# Tuning a nanobody against ClpS

The target is the ATP-dependent Clp protease adaptor ClpS, from the Bacteroidota/Chlorobiota group: MPYFPTEHTDTLLAEDTVTGLQSHVILYNDDEHTIEEVVVQIVLATGYSFPYAMKLTMAVHTSGKETVFTGTISDCLRVASVLQEIQLQTEIVF

The starting binder is a nanobody: QVQLVESGGGLVQAEGSLRLSCLVSGDVPFPRYLGWYRQAPGKQREFVARIRSNGNIKYADSVRGRFTISKDNSKKTLYLQMGSLQPEDTAVYYCRLLDFRDYWGQGTQVTVSS

Backbone model:
């Protein structure tokens, strides 16, 4: 008699419905990029407006780091990948 | 428009000292980064020292303890005080300002004779 009380199914379903638990992409300040380069790359990675990307870039500059994107882990990986194309330093936090 | 002009280079004997200056002209309200780089013949340009807008200072390991970076905001001038100079410090020294755009000076020659 097969028995399948599996927490995996419930966990996966609960994780799918609670995947609103967000991941975050942190961008770190560096000594290599101009403000213009960082702003453009944030726009490319996220689709944000230039003014908002500029605001984020200035926050990275003044604070040393800033959360520049929040979303699913899959989206955060995509955003981080685009930022890293020009060697920006990023971290994904959960 | 922003321009960077280095001065203070020259010929100096080993163990001697020099002070480099970099005059920043033009409107740059609050630069992220002011720094010094150098390029010896046949070598790639290398980092020497920098000051960030928050006052944080960094030195290359090869110059730590011998060089001091500073700035005078009223004169819009970045300085590099170089002490205990060695022949290996011979290079063209460049001033760098990193902000919205990346600005470099034309360089000043430093030659350290043995």
């Amino acid at each position: 008699m097969p028995y399948f009380p599996t927490e995996h199914t419930d966990t996966l379903l609960a994780e799918d419905t609670v995947t609103g638990l967000q991941s975050h992409v942190i961008l770190y300040n560096d000594d290599e990029h101009t403000i213009e380069e960082v702003v453009v790359q944030i726009v490319l990675a996220t689709g944000y407006s230039f003014p908002y990307a500029m605001k984020l870039t200035m926050a990275v500059h003044t604070s040393g780091k800033e959360t520049v994107f929040t979303g699913t882990i899959s989206d955060c990986l995509r955003v981080a990948s685009v930022l890293q194309e020009i060697q920006l330093q990023t971290e994904i936090v959960f | 428009q922003v321009q960077l002009v280095e001065s203070g280079g020259g010929l100096v004997q080993a163990e001697g000292s020099l002070r480099l200056s970099c005059l920043v002209s033009g409107d740059v309200p609050f630069p992220r980064y002011l720094g010094w780089y150098r390029q010896a013949p046949g070598k790639q340009r290398e980092f020497v020292a920098r000051i960030r807008s928050n006052g944080n200072i960094k030195y290359a390991d090869s110059v730590r303890g011998r060089f001091t970076i500073s700035k005078d905001n009223s004169k819009k001038t970045l300085y590099l005080q170089m002490g205990s100079l060695q022949p290996e410090d011979t290079a063209v020294y460049y001033c760098r300002l990193l902000d919205f755009r990346d600005y470099w000076g034309q360089g000043t020659q430093v030659t350290v004779s043995s």

The site on ClpS combines an acidic loop, Asn29 to Thr34, with helical residues including Ile35, Glu36, Met54, Met58 and His61. The starting nanobody meets it with all three of its binding loops, CDR1 to CDR3. Numbering runs sequentially along each chain, without an antibody scheme.

All structures and binding outcomes here are computed, not measured. Each round alters the best design so far, called the parent.

1. What does Leu98Phe do in CDR3? Predicted binding is far weaker. Leucine lies against target residues Asp31 to Thr34, whereas the phenylalanine variant cannot be placed reliably. The rigid ring may fit this stretch poorly.

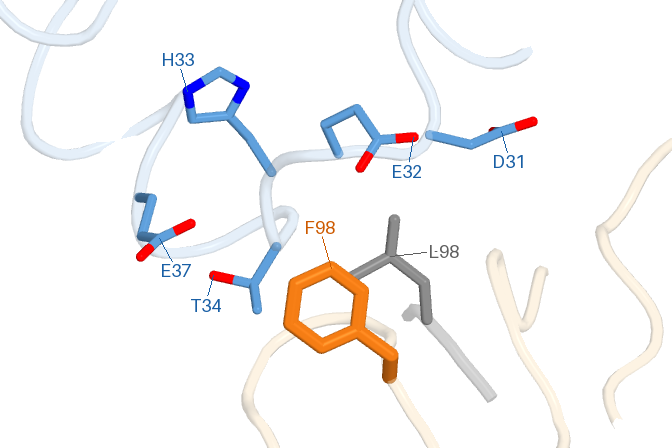
Leu98Phe, with the old side chain gray, the new one orange, and target Asp31 to Thr34 and Glu37 blue. Only one of the repeated predictions is pictured each time, with dashes for its possible hydrogen bonds; some don't hold up in repeat predictions, and the text doesn't count them.

2. How does Arg101Pro fare in CDR3? It comes out far behind in the prediction. Arginine only grazes target Thr34 and Glu36, yet proline leaves the binding mode uncertain, perhaps because it constrains the loop's backbone.

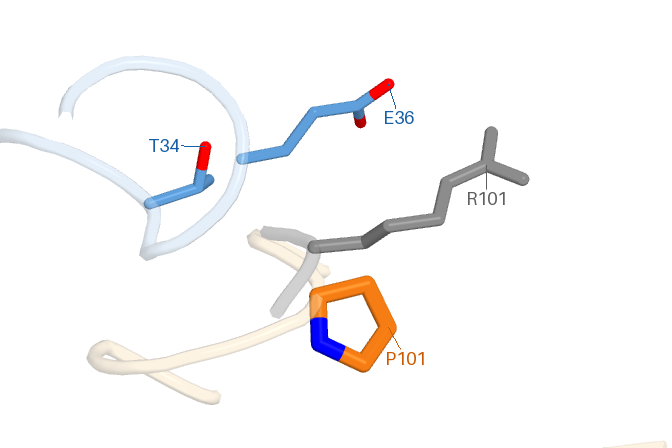
Arg101Pro, overlaid on the parent's pose, by target Thr34 and Glu36.

3. What about Arg96Asn, also in CDR3? It is predicted to be very harmful. Arginine hydrogen-bonds to the backbone of target Asp31. Asparagine is probably too short to do so, and no convincing complex emerges.

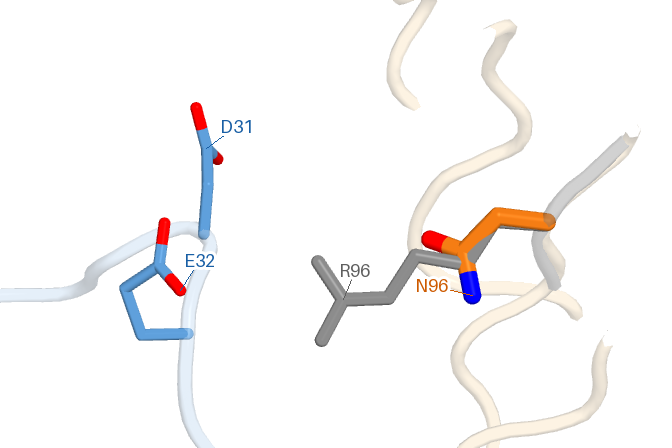
Arg96Asn, overlaid on the parent's pose, by target Asp31 and Glu32.

4. What follows from Phe100Lys in CDR3? It is predicted to diminish binding sharply. Phenylalanine rests on target Ile35, Glu36 and Met54, while its backbone hydrogen-bonds to Thr34 and Glu36. The variant has no dependable placement, and a charged lysine likely suits this partly greasy patch poorly.

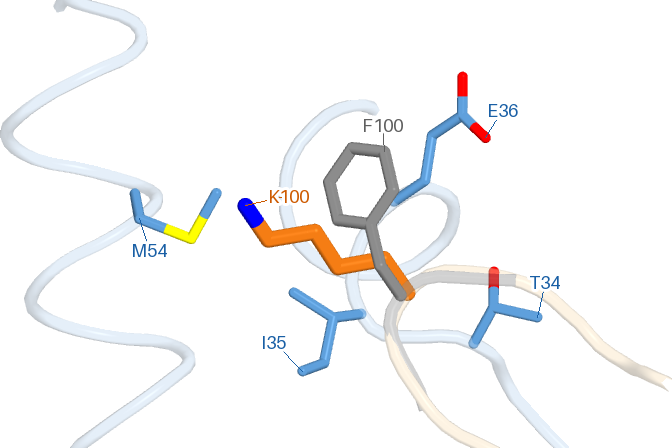
Phe100Lys, overlaid on the parent's pose, by target Thr34 to Glu36 and Met54.

5. Does Arg101Lys make a difference? It comes out ahead in the prediction and becomes the parent. Where arginine only brushed the target, lysine forms a salt bridge with Glu36. Both are positive, so the gain plausibly comes from how lysine positions its charge.

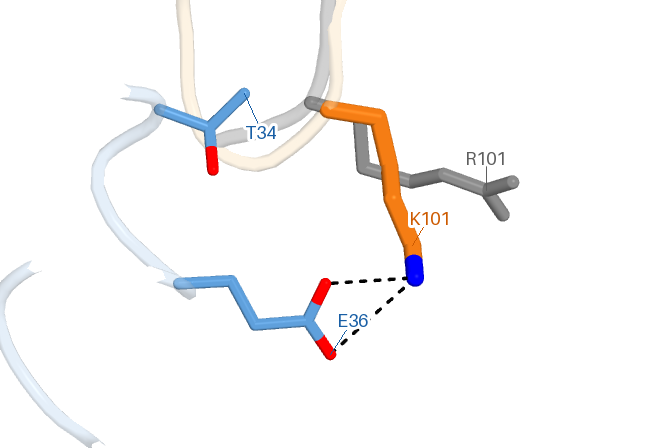
Arg101Lys beside target Thr34 and Glu36.

6. What does Asp99Ala do in CDR3? Predicted binding is weaker. The backbone hydrogen bond to target Ile35 survives, although the binder's Leu98 loses contact with target Glu32. The aspartate side chain may help shape the loop.

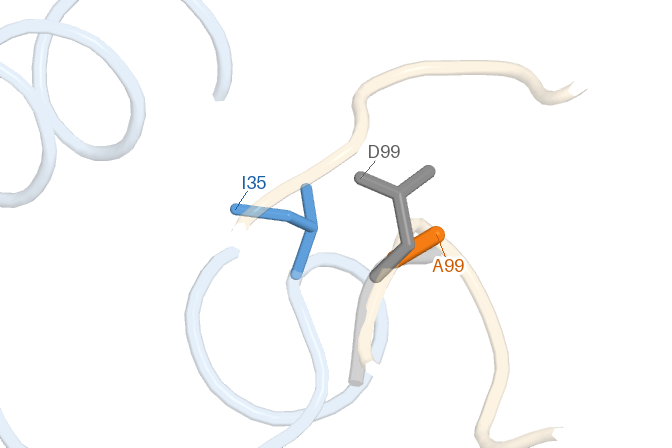
Asp99Ala beside target Ile35.

7. How do Ser53Thr in CDR2 and Leu98Pro fare together? They fall far behind in the prediction. Position 53 loses a faint contact with target His61, and proline trades leucine's broad packing for a light touch on target Thr34. New contacts from binder Tyr33 to target Asp31 and binder Asp102 to target Thr34 do not compensate. Neither substitution can be blamed alone.

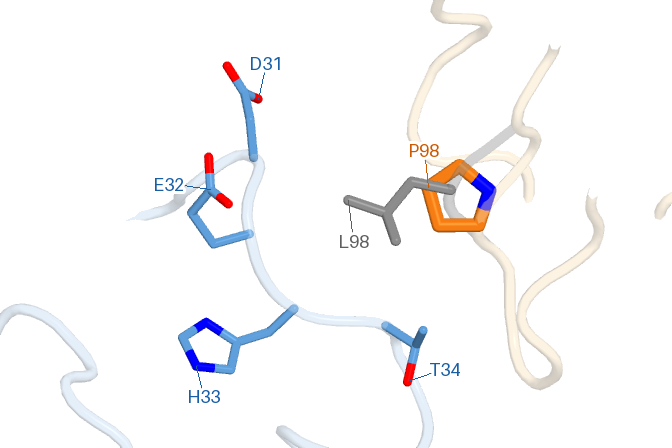
Leu98Pro beside target Asp31 to Thr34.

8. What happens with Arg52Asn in CDR2? Predicted binding is much weaker. Arginine leans on target Asn29 and forms a salt bridge with Asp31. Short, neutral asparagine cannot supply that pairing, which may explain why the variant has no clear position on the target.

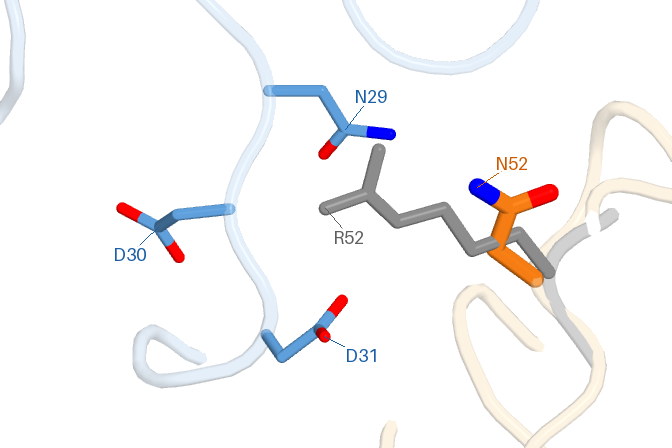
Arg52Asn, overlaid on the parent's pose, by target Asn29 to Asp31.

9. And Leu98Gln with Asp99Val? The pair is predicted to be very harmful. The original residues cover the target loop and hydrogen-bond to the Ile35 backbone, but the variant's docking is unresolved. Added polarity at 98 or a branched side chain at 99 could be responsible.

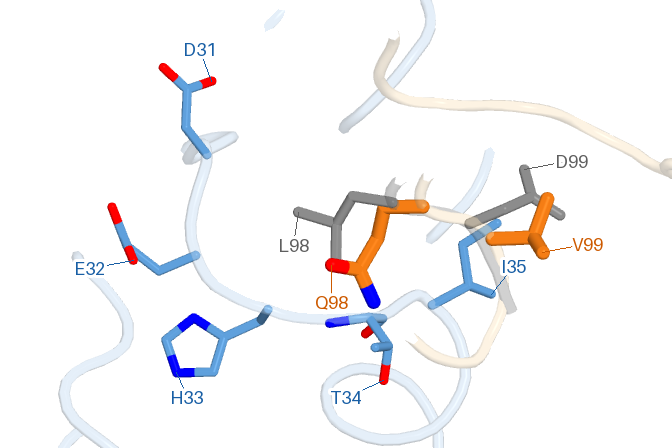
Leu98Gln and Asp99Val, overlaid on the parent's pose, by target Asp31 to Ile35.

10. What comes of combining Arg52Lys and Lys101Arg? Predicted binding is far weaker. The parent's residues form salt bridges with target Asp31 and Glu36, respectively, and the variant gives no trustworthy complex despite keeping both charges. Side-chain geometry seems to matter, and undoing round 5 probably accounts for some of the loss.

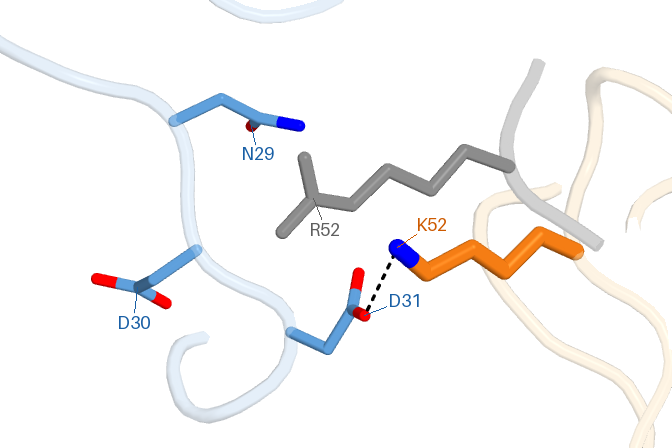
Arg52Lys beside target Asn29 to Asp31.

11. How about Arg32Tyr in CDR1 with Arg50Tyr in CDR2? They are predicted to diminish binding greatly. Arg32 hydrogen-bonds to the target loop and His61 and pairs with Asp30, while Arg50 pairs with target Asp31. With tyrosines the placement is uncertain, possibly through added bulk or lost positive charge.

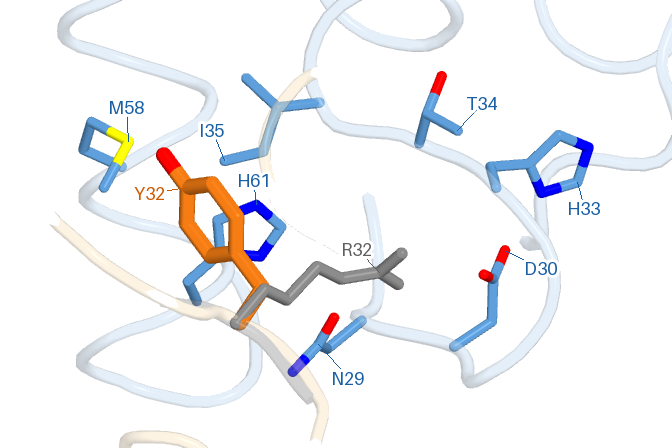
Arg32Tyr, overlaid on the parent's pose, by target residues including Asn29, Asp30, His33 and His61.

12. What does Asp99Ser do? It comes out far behind in the prediction. The backbone bond to target Ile35 remains, but binder Arg32 loses its hydrogen bond to target His61, and binder Leu98 leaves target Asp31 and Glu32. As with alanine, the effect looks indirect.

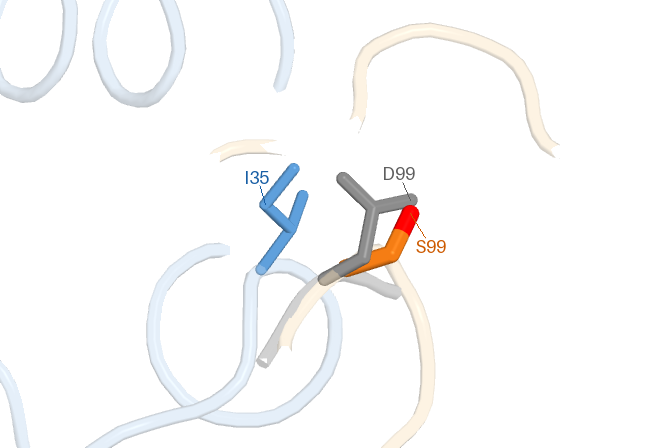
Asp99Ser beside target Ile35.

13. Does Asp102Gln matter in CDR3? It is predicted to boost binding, and joins Lys101 in the parent. Both side chains merely skim target Thr34, so the contacts do not explain the gain. Removing a negative charge near an acidic surface may help.

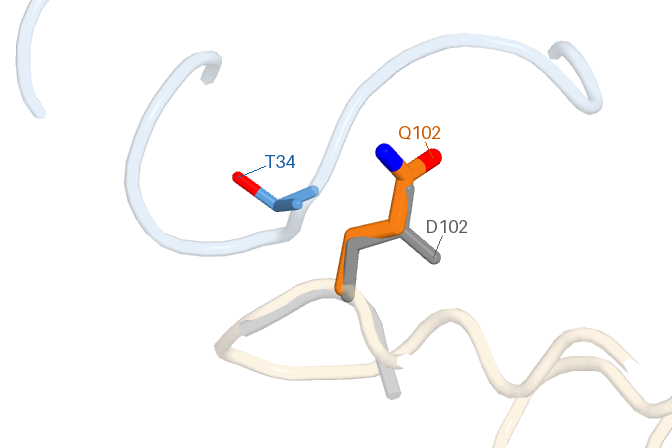
Asp102Gln beside target Thr34.

14. What do Arg52Tyr and Arg96Thr do together? Predicted binding is much weaker. Both arginines held target Asp31, and without them the nanobody sits differently: Tyr52 lies on target Glu37 and Val40, and Thr96 makes no lasting contact. This suggests that the grip on Asp31 helps orient the binder.

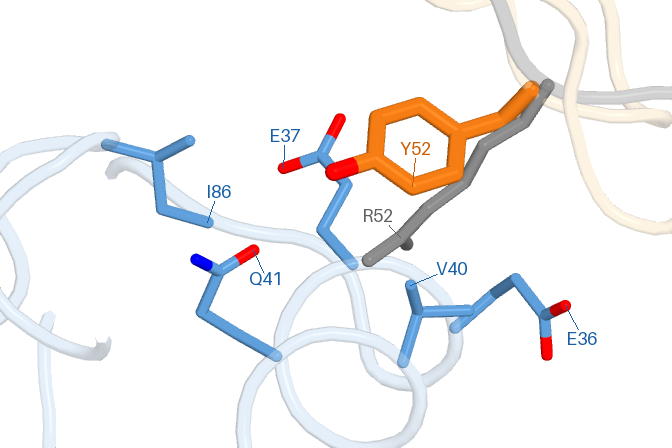
Arg52Tyr, with the parent overlaid on the new pose, by target residues including Glu37 and Val40.

15. How does Arg32Thr fare? It is predicted to be harmless, with no clear gain, so the parent stays. Threonine gives up hydrogen bonds to target Asn29, Asp30 and His33 but keeps touching Ile35 and His61. Binder Leu98 loses most of its packing, while binder Phe30 settles onto target Ile35, Met54 and Met58. These changes may cancel out.

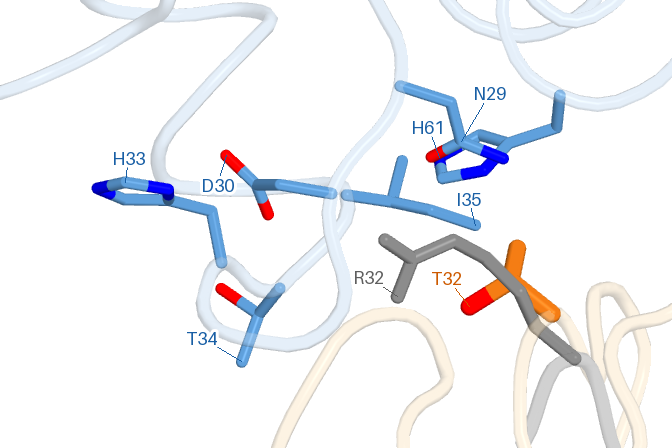
Arg32Thr beside target residues including Asn29, Asp30, Ile35 and His61.

16. What about Arg52Lys with Leu98Gly? The pair lands far behind in the prediction. The parent's salt bridge to target Asp31 and packing along the loop give way to an ill-defined complex. Lysine's shorter reach and glycine's missing side chain could each contribute.

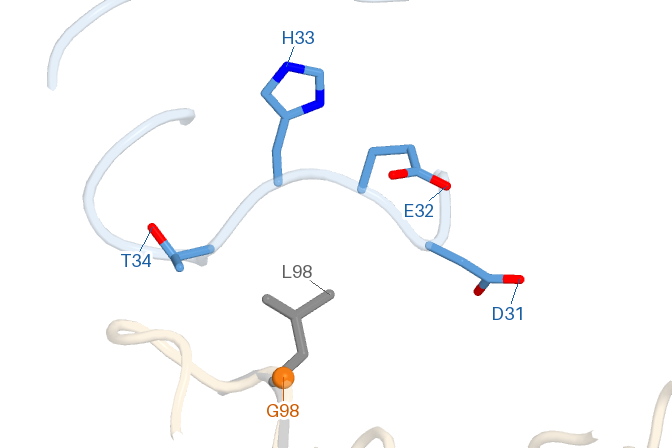
Leu98Gly, overlaid on the parent's pose, by target Asp31 to Thr34.

17. What follows from Arg32Ser and Leu98Tyr? They are predicted to be very harmful. Both original residues contact the target loop, and the variant cannot be positioned with confidence. A ring at 98 echoes round 1, though serine's share is unknown.

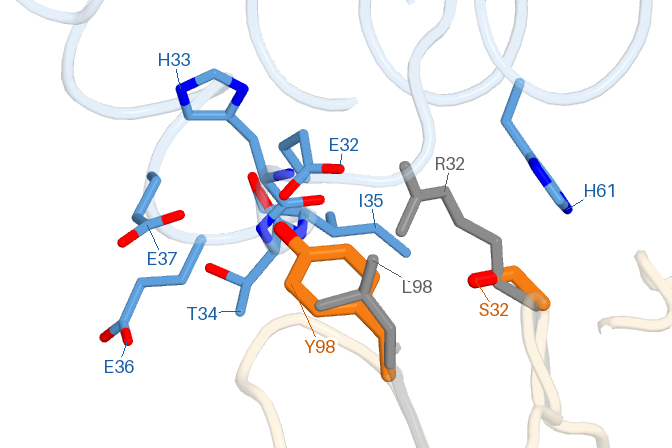
Leu98Tyr and Arg32Ser, overlaid on the parent's pose, by target Glu32 to Glu37 and His61.

18. And Arg50Gly with Asp99Leu? Predicted binding is far weaker. Glycine removes a side chain that pairs with target Asp31, and leucine replaces the aspartate whose backbone bonds to target Ile35. No reliable arrangement emerges, and either substitution could be the cause.

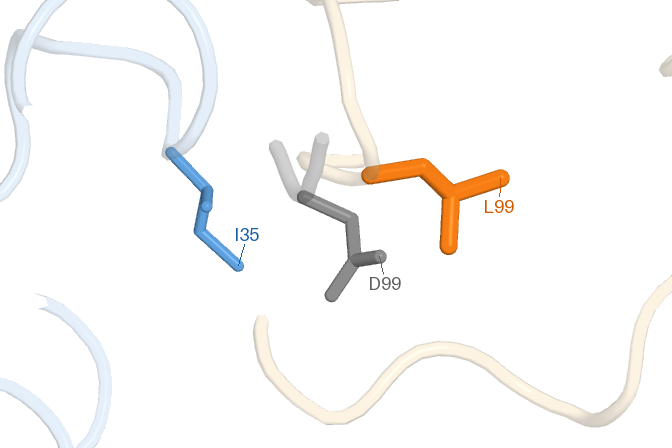
Asp99Leu, overlaid on the parent's pose, by target Ile35.

19. What do Phe30Tyr and Arg32Thr do together in CDR1? They come out ahead in the prediction and are kept. The parent's Phe30 has no persistent contact, whereas Tyr30 covers target Ile35, Met54 and Met58. Thr32 and Leu98 behave as in round 15, and binder Arg52 gains contact with target Asn29. Since Arg32Thr alone made little difference, the gain points to tyrosine, at least alongside threonine. The smaller neighbour may let the ring reach this hydrophobic patch, but the contacts do not explain why tyrosine outdoes phenylalanine.

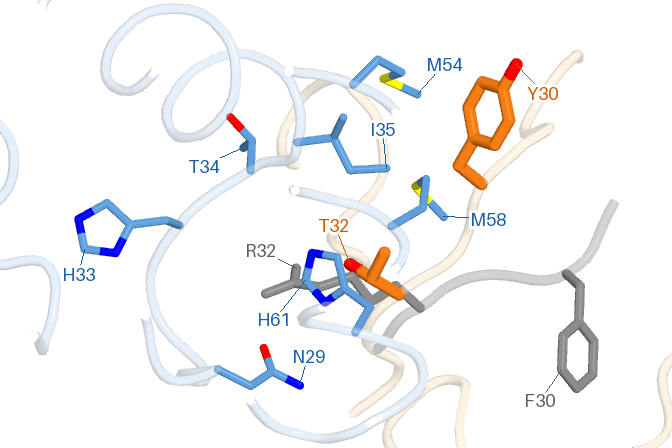
Phe30Tyr and Arg32Thr beside target residues including Ile35, Met54, Met58 and His61.

The best design carries Phe30Tyr, Arg32Thr, Arg101Lys and Asp102Gln. It comes out far ahead of the start in the prediction, with a confidently modelled interface.

Its sequence is: QVQLVESGGGLVQAEGSLRLSCLVSGDVPYPTYLGWYRQAPGKQREFVARIRSNGNIKYADSVRGRFTISKDNSKKTLYLQMGSLQPEDTAVYYCRLLDFKQYWGQGTQVTVSS

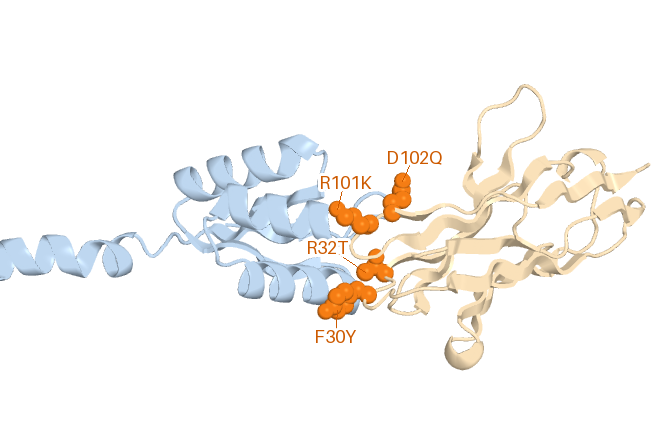
The final complex, with the target pale blue, the binder pale orange and the changed side chains as orange spheres.

So what does ClpS want from a binder? At its acidic loop, the predictions favor long, positive side chains. Binder Arg50 and Arg52 form salt bridges with target Asp31, while binder Arg96 bonds to its backbone and Tyr33 packs against it. Every variant replacing one of these arginines falls far behind, although Arg50 is never changed alone.

On the target's helices, they favor aromatic rings: binder Tyr30 over Ile35, Met54 and Met58, with a compact Thr32 beside it, and binder Phe100, which finishes against Ile35, Glu36 and Phe50. Elsewhere in CDR3, they favor lysine at 101 to pair with target Glu36, neutral glutamine at 102, and keeping Leu98 and Asp99. The case for Leu98 comes from earlier parents, as its packing fades in the final design.

The changes to avoid, by these predictions, are losing the arginines around target Asp31, putting a ring at binder position 98, shrinking Asp99, replacing Phe100 with lysine and introducing proline at 101.